The target was a nucleotidyltransferase domain-containing protein from the TACK group.

Target sequence: MDKHIIMDALERRKIHDNLGSYLEKIKMLILKVDPKAEIYLFGSVAEKKHTYSSDVDILVVTKENKLKILNELVKEEFTNFFEIHIKKPEEIGWYKKMAKLIRIF

Starting nanobody, numbered sequentially rather than by an antibody scheme: EVQLVESGGGVVQPGGSLRLSCAASGSISNILIMAWYRQAPGKQRELVALITEDGTINSADSVKGRFTISRVNAKDTVYLQMNSLRPEDTALYYCYMLADEGGLLRPYWGQGTLVTVSS

In silico complex, binder last:
Amino acid sequence: MDKHIIMDALERRKIHDNLGSYLEKIKMLILKVDPKAEIYLFGSVAEKKHTYSSDVDILVVTKENKLKILNELVKEEFTNFFEIHIKKPEEIGWYKKMAKLIRIF
Amino acid sequence: EVQLVESGGGVVQPGGSLRLSCAASGSISNILIMAWYRQAPGKQRELVALITEDGTINSADSVKGRFTISRVNAKDTVYLQMNSLRPEDTALYYCYMLADEGGLLRPYWGQGTLVTVSS
């Protein structure tokens, strides 16, 4: 079995088992860049239909430059197992229409 | 499936230099961030340096002044120039790219290239 596959599975389990702590850290990093950002959980985790193999879907609504947000998140490797969507307020129509959004901030 | 391919690793004496290169095996559109990570035996993986598409660079304190990251967007390629190498720089070095593919962020990882600094 490939080392990357094994480490990937172990890291996904760690994230799901400690999700609240990870979400709090993500929140702190994002709010450092934009204190007015809105942060939502969505997808299979928000709908309580996820498995350990599921990504955790996060929607970040911000007027700030997404590269500033991504710079912080990449430093902590949050972009590996969290599927992060960074959108301006005017771009979230689909999410409001098609997804269950749980505000985590 | 597109993969990142690292090259340039090897064995070098302390004080030496190496240049790591990483290119995608196919086309990746809209690469927002390119980066290098490293993992030494028994340690957590750590960011070495990143460079954004607008040219902002962020490097680990332990490598500032010695390592220089650069990117060539037209070639989907990132480089790491490593100067004044020390034994503590010995690690497996991983290439990373984060792309915006149609509004979805997609990470790409290389398999790593080994850098060994020893006499």

Nothing was measured in the laboratory; all structures and effects on binding were predicted by a model.

## Mutant 1: L104Y/P107S

The first mutant changed two residues in the binder's CDR3. Leu104 had only grazed the target's Glu83 and His85, and Pro107 had lain at the margin of the target's Thr79 and Asn80.

Under L104Y/P107S, predicted affinity for the target fell sharply. The model could no longer place the binder reliably. Such light contacts did not explain so large a loss, and the two mutations could not be judged separately. The starting design remained the parent sequence.

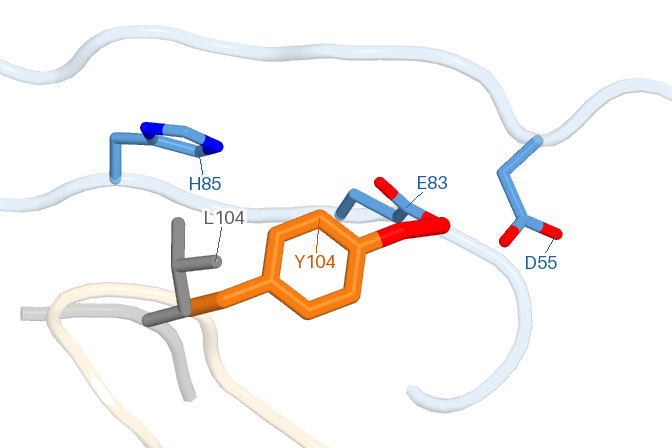
L104Y near the target's Asp55, Glu83 and His85, with the old side chain in gray, the new one in orange and target residues in blue. Throughout, dashed lines are the polar contacts of just the one model drawn; a bond that most other predictions lack is treated as absent in the text.

## Mutant 2: L105Y

Leu105, in CDR3, had rested against Leu70 on a target helix and Ile84 on a target strand.

With L105Y, the binder likely ranked above the parent sequence. Tyr105 kept both contacts and also reached the target's Lys66 and Ile86, while the binder's Leu104 settled against His85. The aromatic ring probably covered more of the nonpolar surface between helix and strand than leucine could. L105Y was carried forward into the parent sequence.

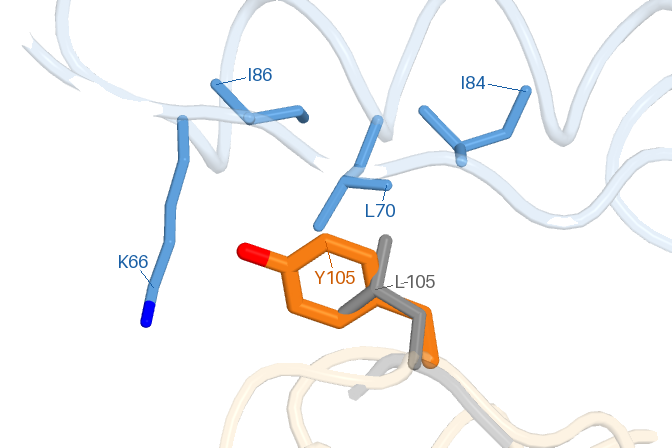
L105Y with the target's Lys66, Leu70, Ile84 and Ile86.

## Mutant 3: L50M

In the new parent sequence, Leu50 of CDR2 lay against the target's Asn71. L50M replaced it with a longer, more flexible nonpolar side chain.

The modelled interface of L50M was about as good as that of the parent sequence. Met50 touched the target's Val74 and Lys75 as well as Asn71, but the wider reach brought no evident benefit, perhaps because ordering a flexible side chain has a cost. Leu50 was retained.

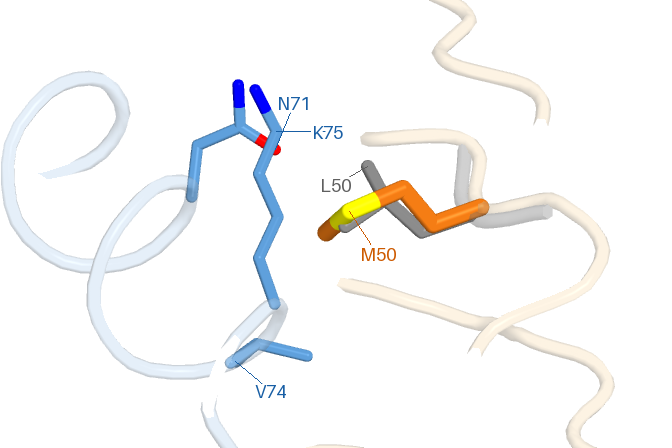
L50M with the target's Asn71, Val74 and Lys75.

## Mutant 4: L50H/Y105E

This mutant put histidine at binder position 50, where leucine had met the target's Asn71, and glutamate at 105, where tyrosine had covered Lys66, Leu70, Ile84 and Ile86.

L50H/Y105E behaved in the model as a severely compromised binder, and no dependable complex emerged. A carboxylate is costly to bury among leucine and isoleucine side chains, which made Glu105 a plausible cause, although His50 may have contributed. Both mutations were dropped.

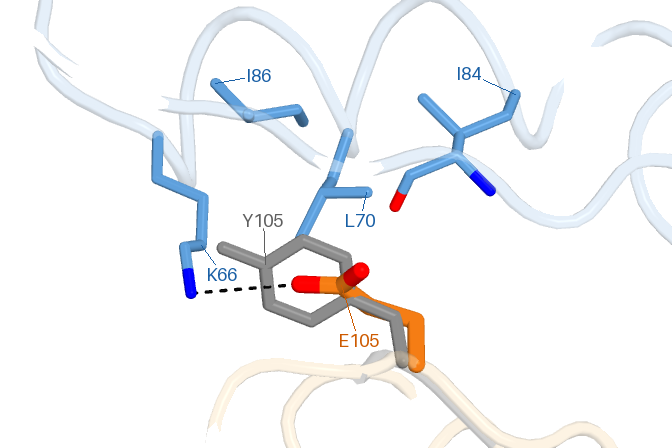
Y105E with the target's Lys66, Leu70, Ile84 and Ile86.

## Mutant 5: Y105K

Y105K alone placed a positive charge where the binder's tyrosine had spanned the target's Lys66, Leu70, Ile84 and Ile86.

The predicted effect of Y105K was much weaker binding, with the binder's placement left uncertain. Lysine probably covered the nonpolar patch poorly, and its charge may have been repelled by the target's Lys66. Together with the glutamate mutant, this suggested that the site disfavored charge of either sign. Tyr105 stayed.

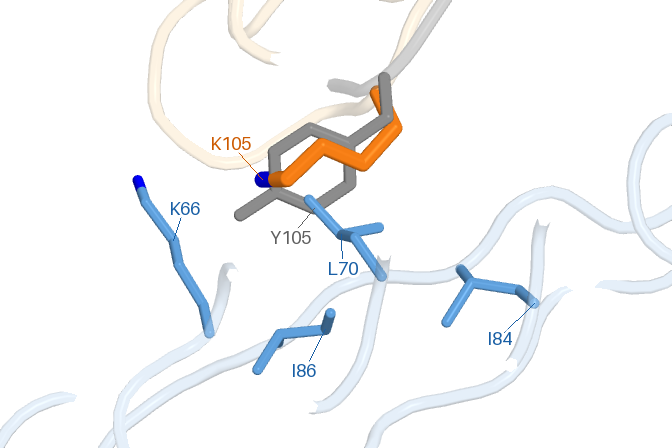
Y105K with the target's Lys66, Leu70, Ile84 and Ile86.

## Mutant 6: L32A

Leu32, in CDR1, had leaned on the target's Leu67. L32A trimmed it to a methyl group.

Under L32A, predicted affinity held roughly steady. Ala32 only skimmed the target's Leu67 and Leu70, and the binder's Tyr105 lost touch with Lys66. Meanwhile, the CDR3 backbone gained hydrogen bonds, from Gly102 to the target's Lys87 and from Gly103 and Tyr105 to the backbone of Ile86 and Ile84, respectively. Either these made up for the losses or the leucine had contributed little. The mutation was not kept.

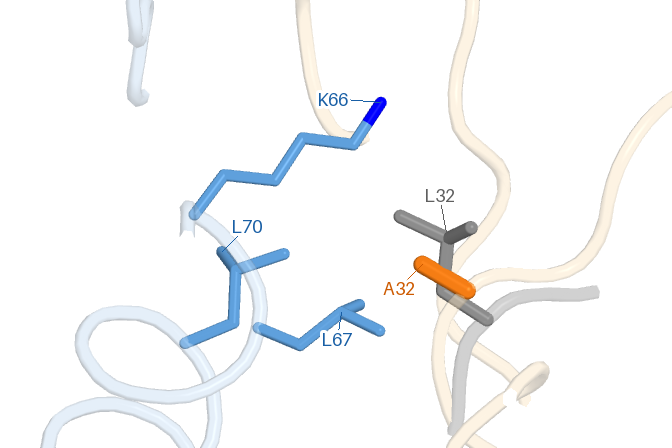
L32A with the target's Lys66, Leu67 and Leu70.

## Mutant 7: Y96W

Tyr96, at the base of CDR3, had contacted the target's Val74 and formed a hydrogen bond with Thr79. Y96W enlarged its ring system.

With Y96W, the binder likely ranked below the parent sequence. Trp96 still met Val74, but it now lay against the target's Asn80 and hydrogen-bonded there instead of to Thr79. Elsewhere in the binder, Ile33 lost contact with Val74, Asn58 lost contact with Lys75, and Trp109 lost its hydrogen bond to Asn80. The bulky indole seemed to gain its contacts at the expense of others, and it was discarded.

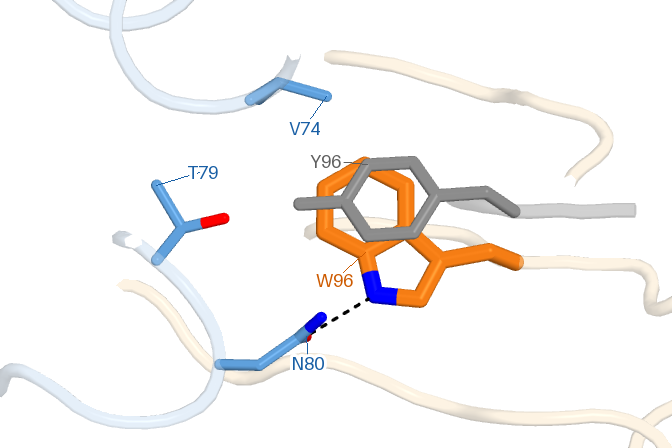
Y96W with the target's Val74, Thr79 and Asn80.

## Mutant 8: Y96L

Y96L removed both the ring that had touched the target's Val74 and the hydroxyl available to Thr79.

The predicted interface of Y96L was roughly equal to that of the parent sequence. Leu96 made only faint contact with Val74 and no hydrogen bond. The tyrosine's interactions therefore appeared dispensable, and the position seemed to tolerate a smaller side chain better than a larger one. With no gain, Tyr96 remained.

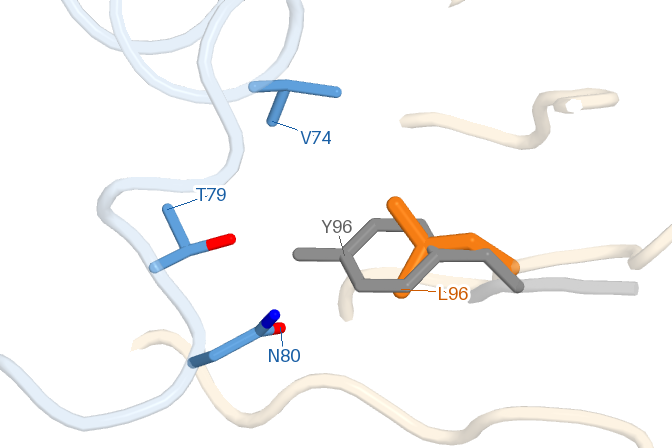
Y96L with the target's Val74, Thr79 and Asn80.

## Mutant 9: I33Y

Ile33, in CDR1, had sat against Leu70 and Val74, a turn apart on the target helix. I33Y introduced an aromatic ring there.

I33Y behaved as a far poorer binder in the prediction, which gave no trustworthy binding arrangement. The compact isoleucine probably fitted closely against the helix, leaving too little room for tyrosine. Ile33 was retained.

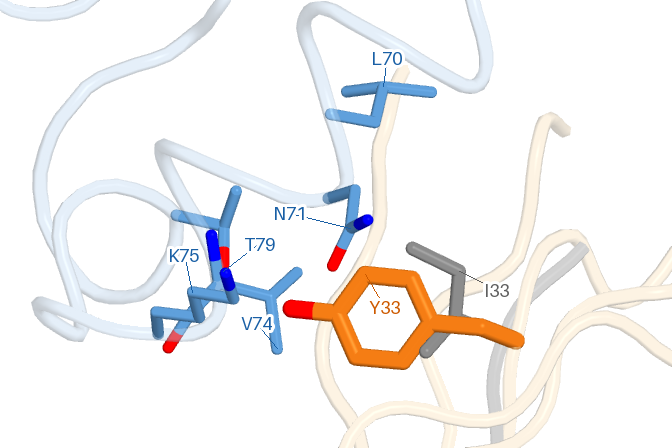
I33Y laid onto the parent sequence's pose, with the target's Leu70, Asn71, Val74, Lys75 and Thr79.

## Mutant 10: L32D/I33D

Aspartate replaced both Leu32 and Ile33 in CDR1, which between them had touched the target's Leu67, Leu70 and Val74.

The expected effect of L32D/I33D was a large loss of binding, and the model found no convincing way to seat the binder. Adjacent carboxylates would have had to shed water to face a nonpolar surface. The tolerance of alanine at 32 hinted that losing Ile33 mattered more, but neither aspartate was tried alone. The parent sequence was unchanged.

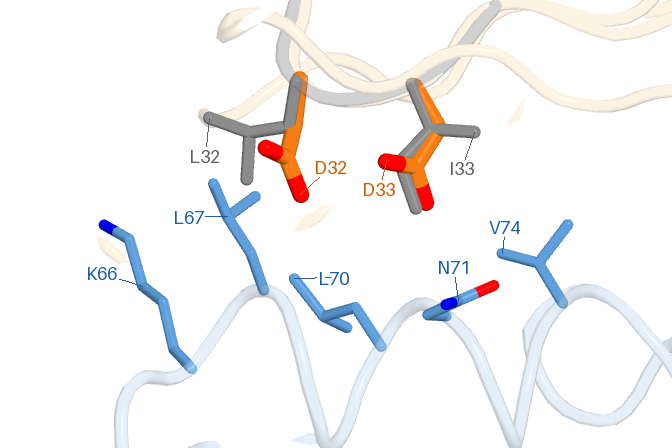
L32D/I33D laid onto the parent sequence's pose, with the target's Lys66, Leu67, Leu70, Asn71 and Val74.

## Mutant 11: D100E/P107A

In CDR3, Asp100 had formed a salt bridge with the target's Lys66, while Pro107 had brushed Thr79 and Asn80. This mutant lengthened the acid and removed the proline ring.

Under D100E/P107A, predicted affinity went down. Glu100 preserved the salt bridge and Ala107 remained marginal, but the binder's Tyr105 lost contact with Lys66. That contact had also vanished in L32A without penalty, so it was a weak explanation. Either mutation might have altered the loop's shape or flexibility, and neither was kept.

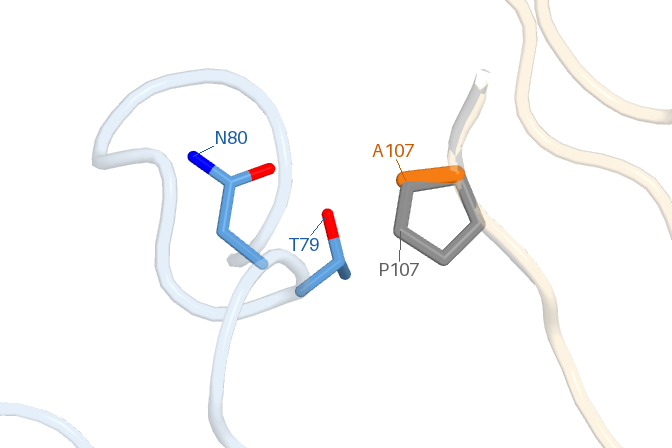
P107A with the target's Thr79 and Asn80.

## Mutant 12: L50Q

L50Q offered a polar amide to the target's Asn71, against which the binder's Leu50 had rested.

With L50Q, the binder likely ranked alongside the parent sequence. Gln50 hydrogen-bonded to both the side chain and the backbone of Asn71. These bonds may only have repaid the cost of stripping water from the amide and ordering a long side chain. Leu50 stayed.

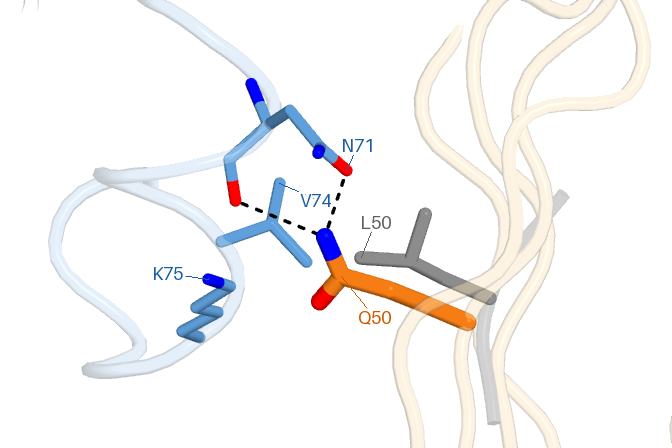
L50Q with the target's Asn71, Val74 and Lys75.

## Mutant 13: L104R/P107N

This mutant changed Leu104 of CDR3, which lay against the target's Glu83 and His85, together with Pro107, still at the fringe of Thr79 and Asn80.

The modelled interface of L104R/P107N was better than that of the parent sequence. Arg104 formed a salt bridge with Glu83, and Asn107 hydrogen-bonded to the backbone of Thr79, although the binder's Tyr105 lost contact with Lys66. Both new side chains plausibly suited their polar surroundings, but their contributions could not be separated. The earlier losses with serine or alanine at 107, each in a double mutant, suggested that simply removing proline was not enough. Both mutations joined L105Y in the parent sequence.

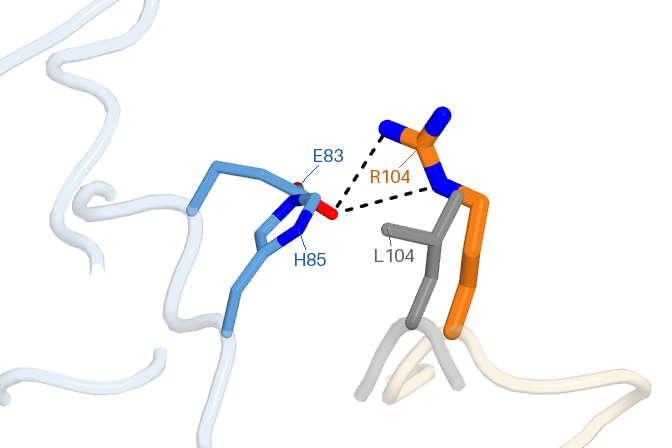
L104R with the target's Glu83 and His85.

## Mutant 14: T56E/Y105W

Thr56, in CDR2, had made glancing contact with the target's Asn71, and Tyr105, in CDR3, now covered Leu70, Ile84 and Ile86.

T56E/Y105W behaved as a much weaker binder in the model, without a well-defined docking position. Tryptophan may have exceeded the space that accommodated leucine and tyrosine, though the new charge at 56 could also have been responsible. Neither mutation was carried forward.

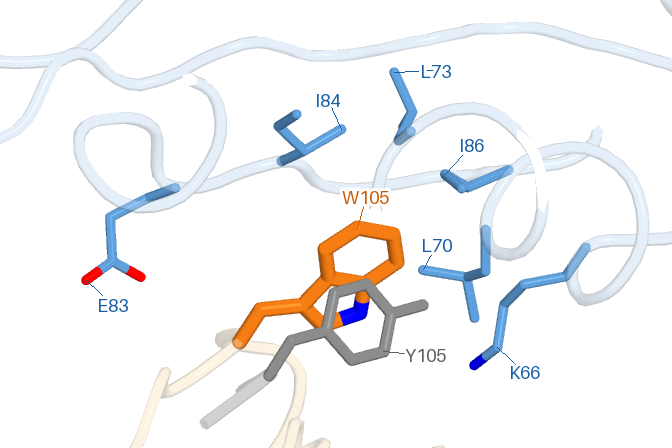
Y105W with the target's Lys66, Leu70, Leu73, Glu83, Ile84 and Ile86.

## Mutant 15: L50S

L50S put a small hydroxyl-bearing side chain in CDR2, where leucine had continued to touch the target's Asn71.

The predicted effect of L50S was stronger binding. Ser50 hydrogen-bonded to Asn71, the binder's Ile33 gained contact with that residue, and its Thr52 met both Leu67 and Asn71. The binder's Asn58 lost a hydrogen bond to Asn71, and its Tyr96 lost contact with Val74. Since glutamine had also bonded to Asn71 without a gain, serine's small size probably mattered, letting nearby residues approach the helix. L50S entered the parent sequence.

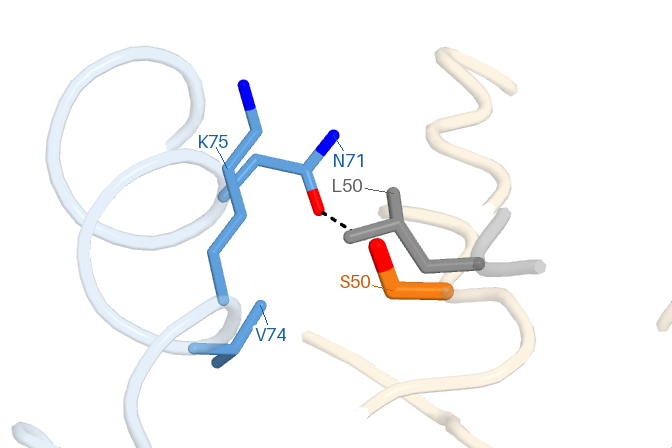
L50S with the target's Asn71, Val74 and Lys75.

## Mutant 16: L32F

Leu32 of CDR1 now touched the target's Lys66 and Leu67. L32F kept it nonpolar but added bulk.

Under L32F, predicted affinity dropped steeply, and the model could not settle on a bound arrangement. Given that alanine had been tolerated, the rigid ring probably crowded the helix. Leu32 was retained.

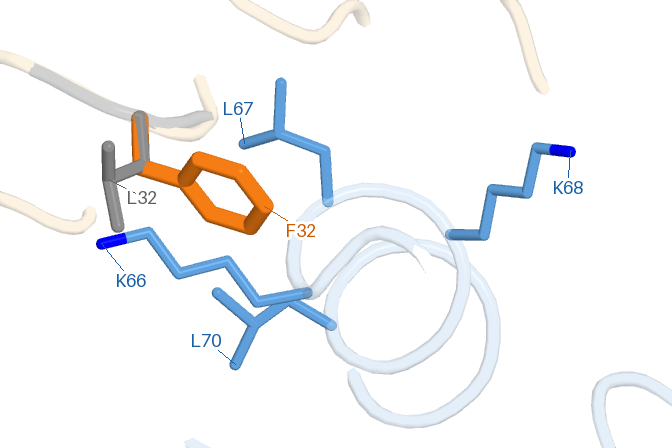
L32F laid onto the parent sequence's pose, with the target's Lys66, Leu67, Lys68 and Leu70.

## The resulting design

The best design carried L50S/L104R/L105Y/P107N. It was predicted to bind far better than the starting nanobody, through a confidently modelled interface.

Final sequence: EVQLVESGGGVVQPGGSLRLSCAASGSISNILIMAWYRQAPGKQRELVASITEDGTINSADSVKGRFTISRVNAKDTVYLQMNSLRPEDTALYYCYMLADEGGRYRNYWGQGTLVTVSS

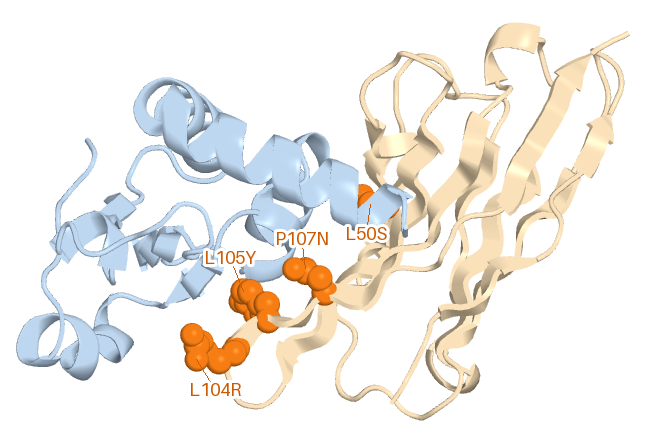
The whole final complex, with the target in pale blue, the binder in pale orange and the side chains that differ from the start as orange spheres.

## What the target wanted

The predictions favored close nonpolar coverage of the target's Leu67, Leu70, Val74 and Ile84. In the binder, this meant a compact isoleucine at 33, tyrosine at 105, and leucine or something smaller at 32, accompanied by the untested Leu98.

Around that core, they favored polar partners: a small serine at 50 for the target's Asn71, and Arg104 with Asn107, supported only as a pair, for Glu83, Thr79 and Asn80. The binder's Asp100 maintained a salt bridge with Lys66. Framework residues Tyr37, Arg45, Leu47 and Trp109 also contacted the target, with Arg45 pairing with Asp8 and Glu77, but they were never varied.

The predictions disfavored larger aromatic residues at binder positions 32, 33 and 96, and lysine at 105. Acids at 32, 33 or 105 and tryptophan at 105 also looked unfavorable, though only double mutants tested them. Added contacts helped most when they appeared to fit without crowding the rest of the interface.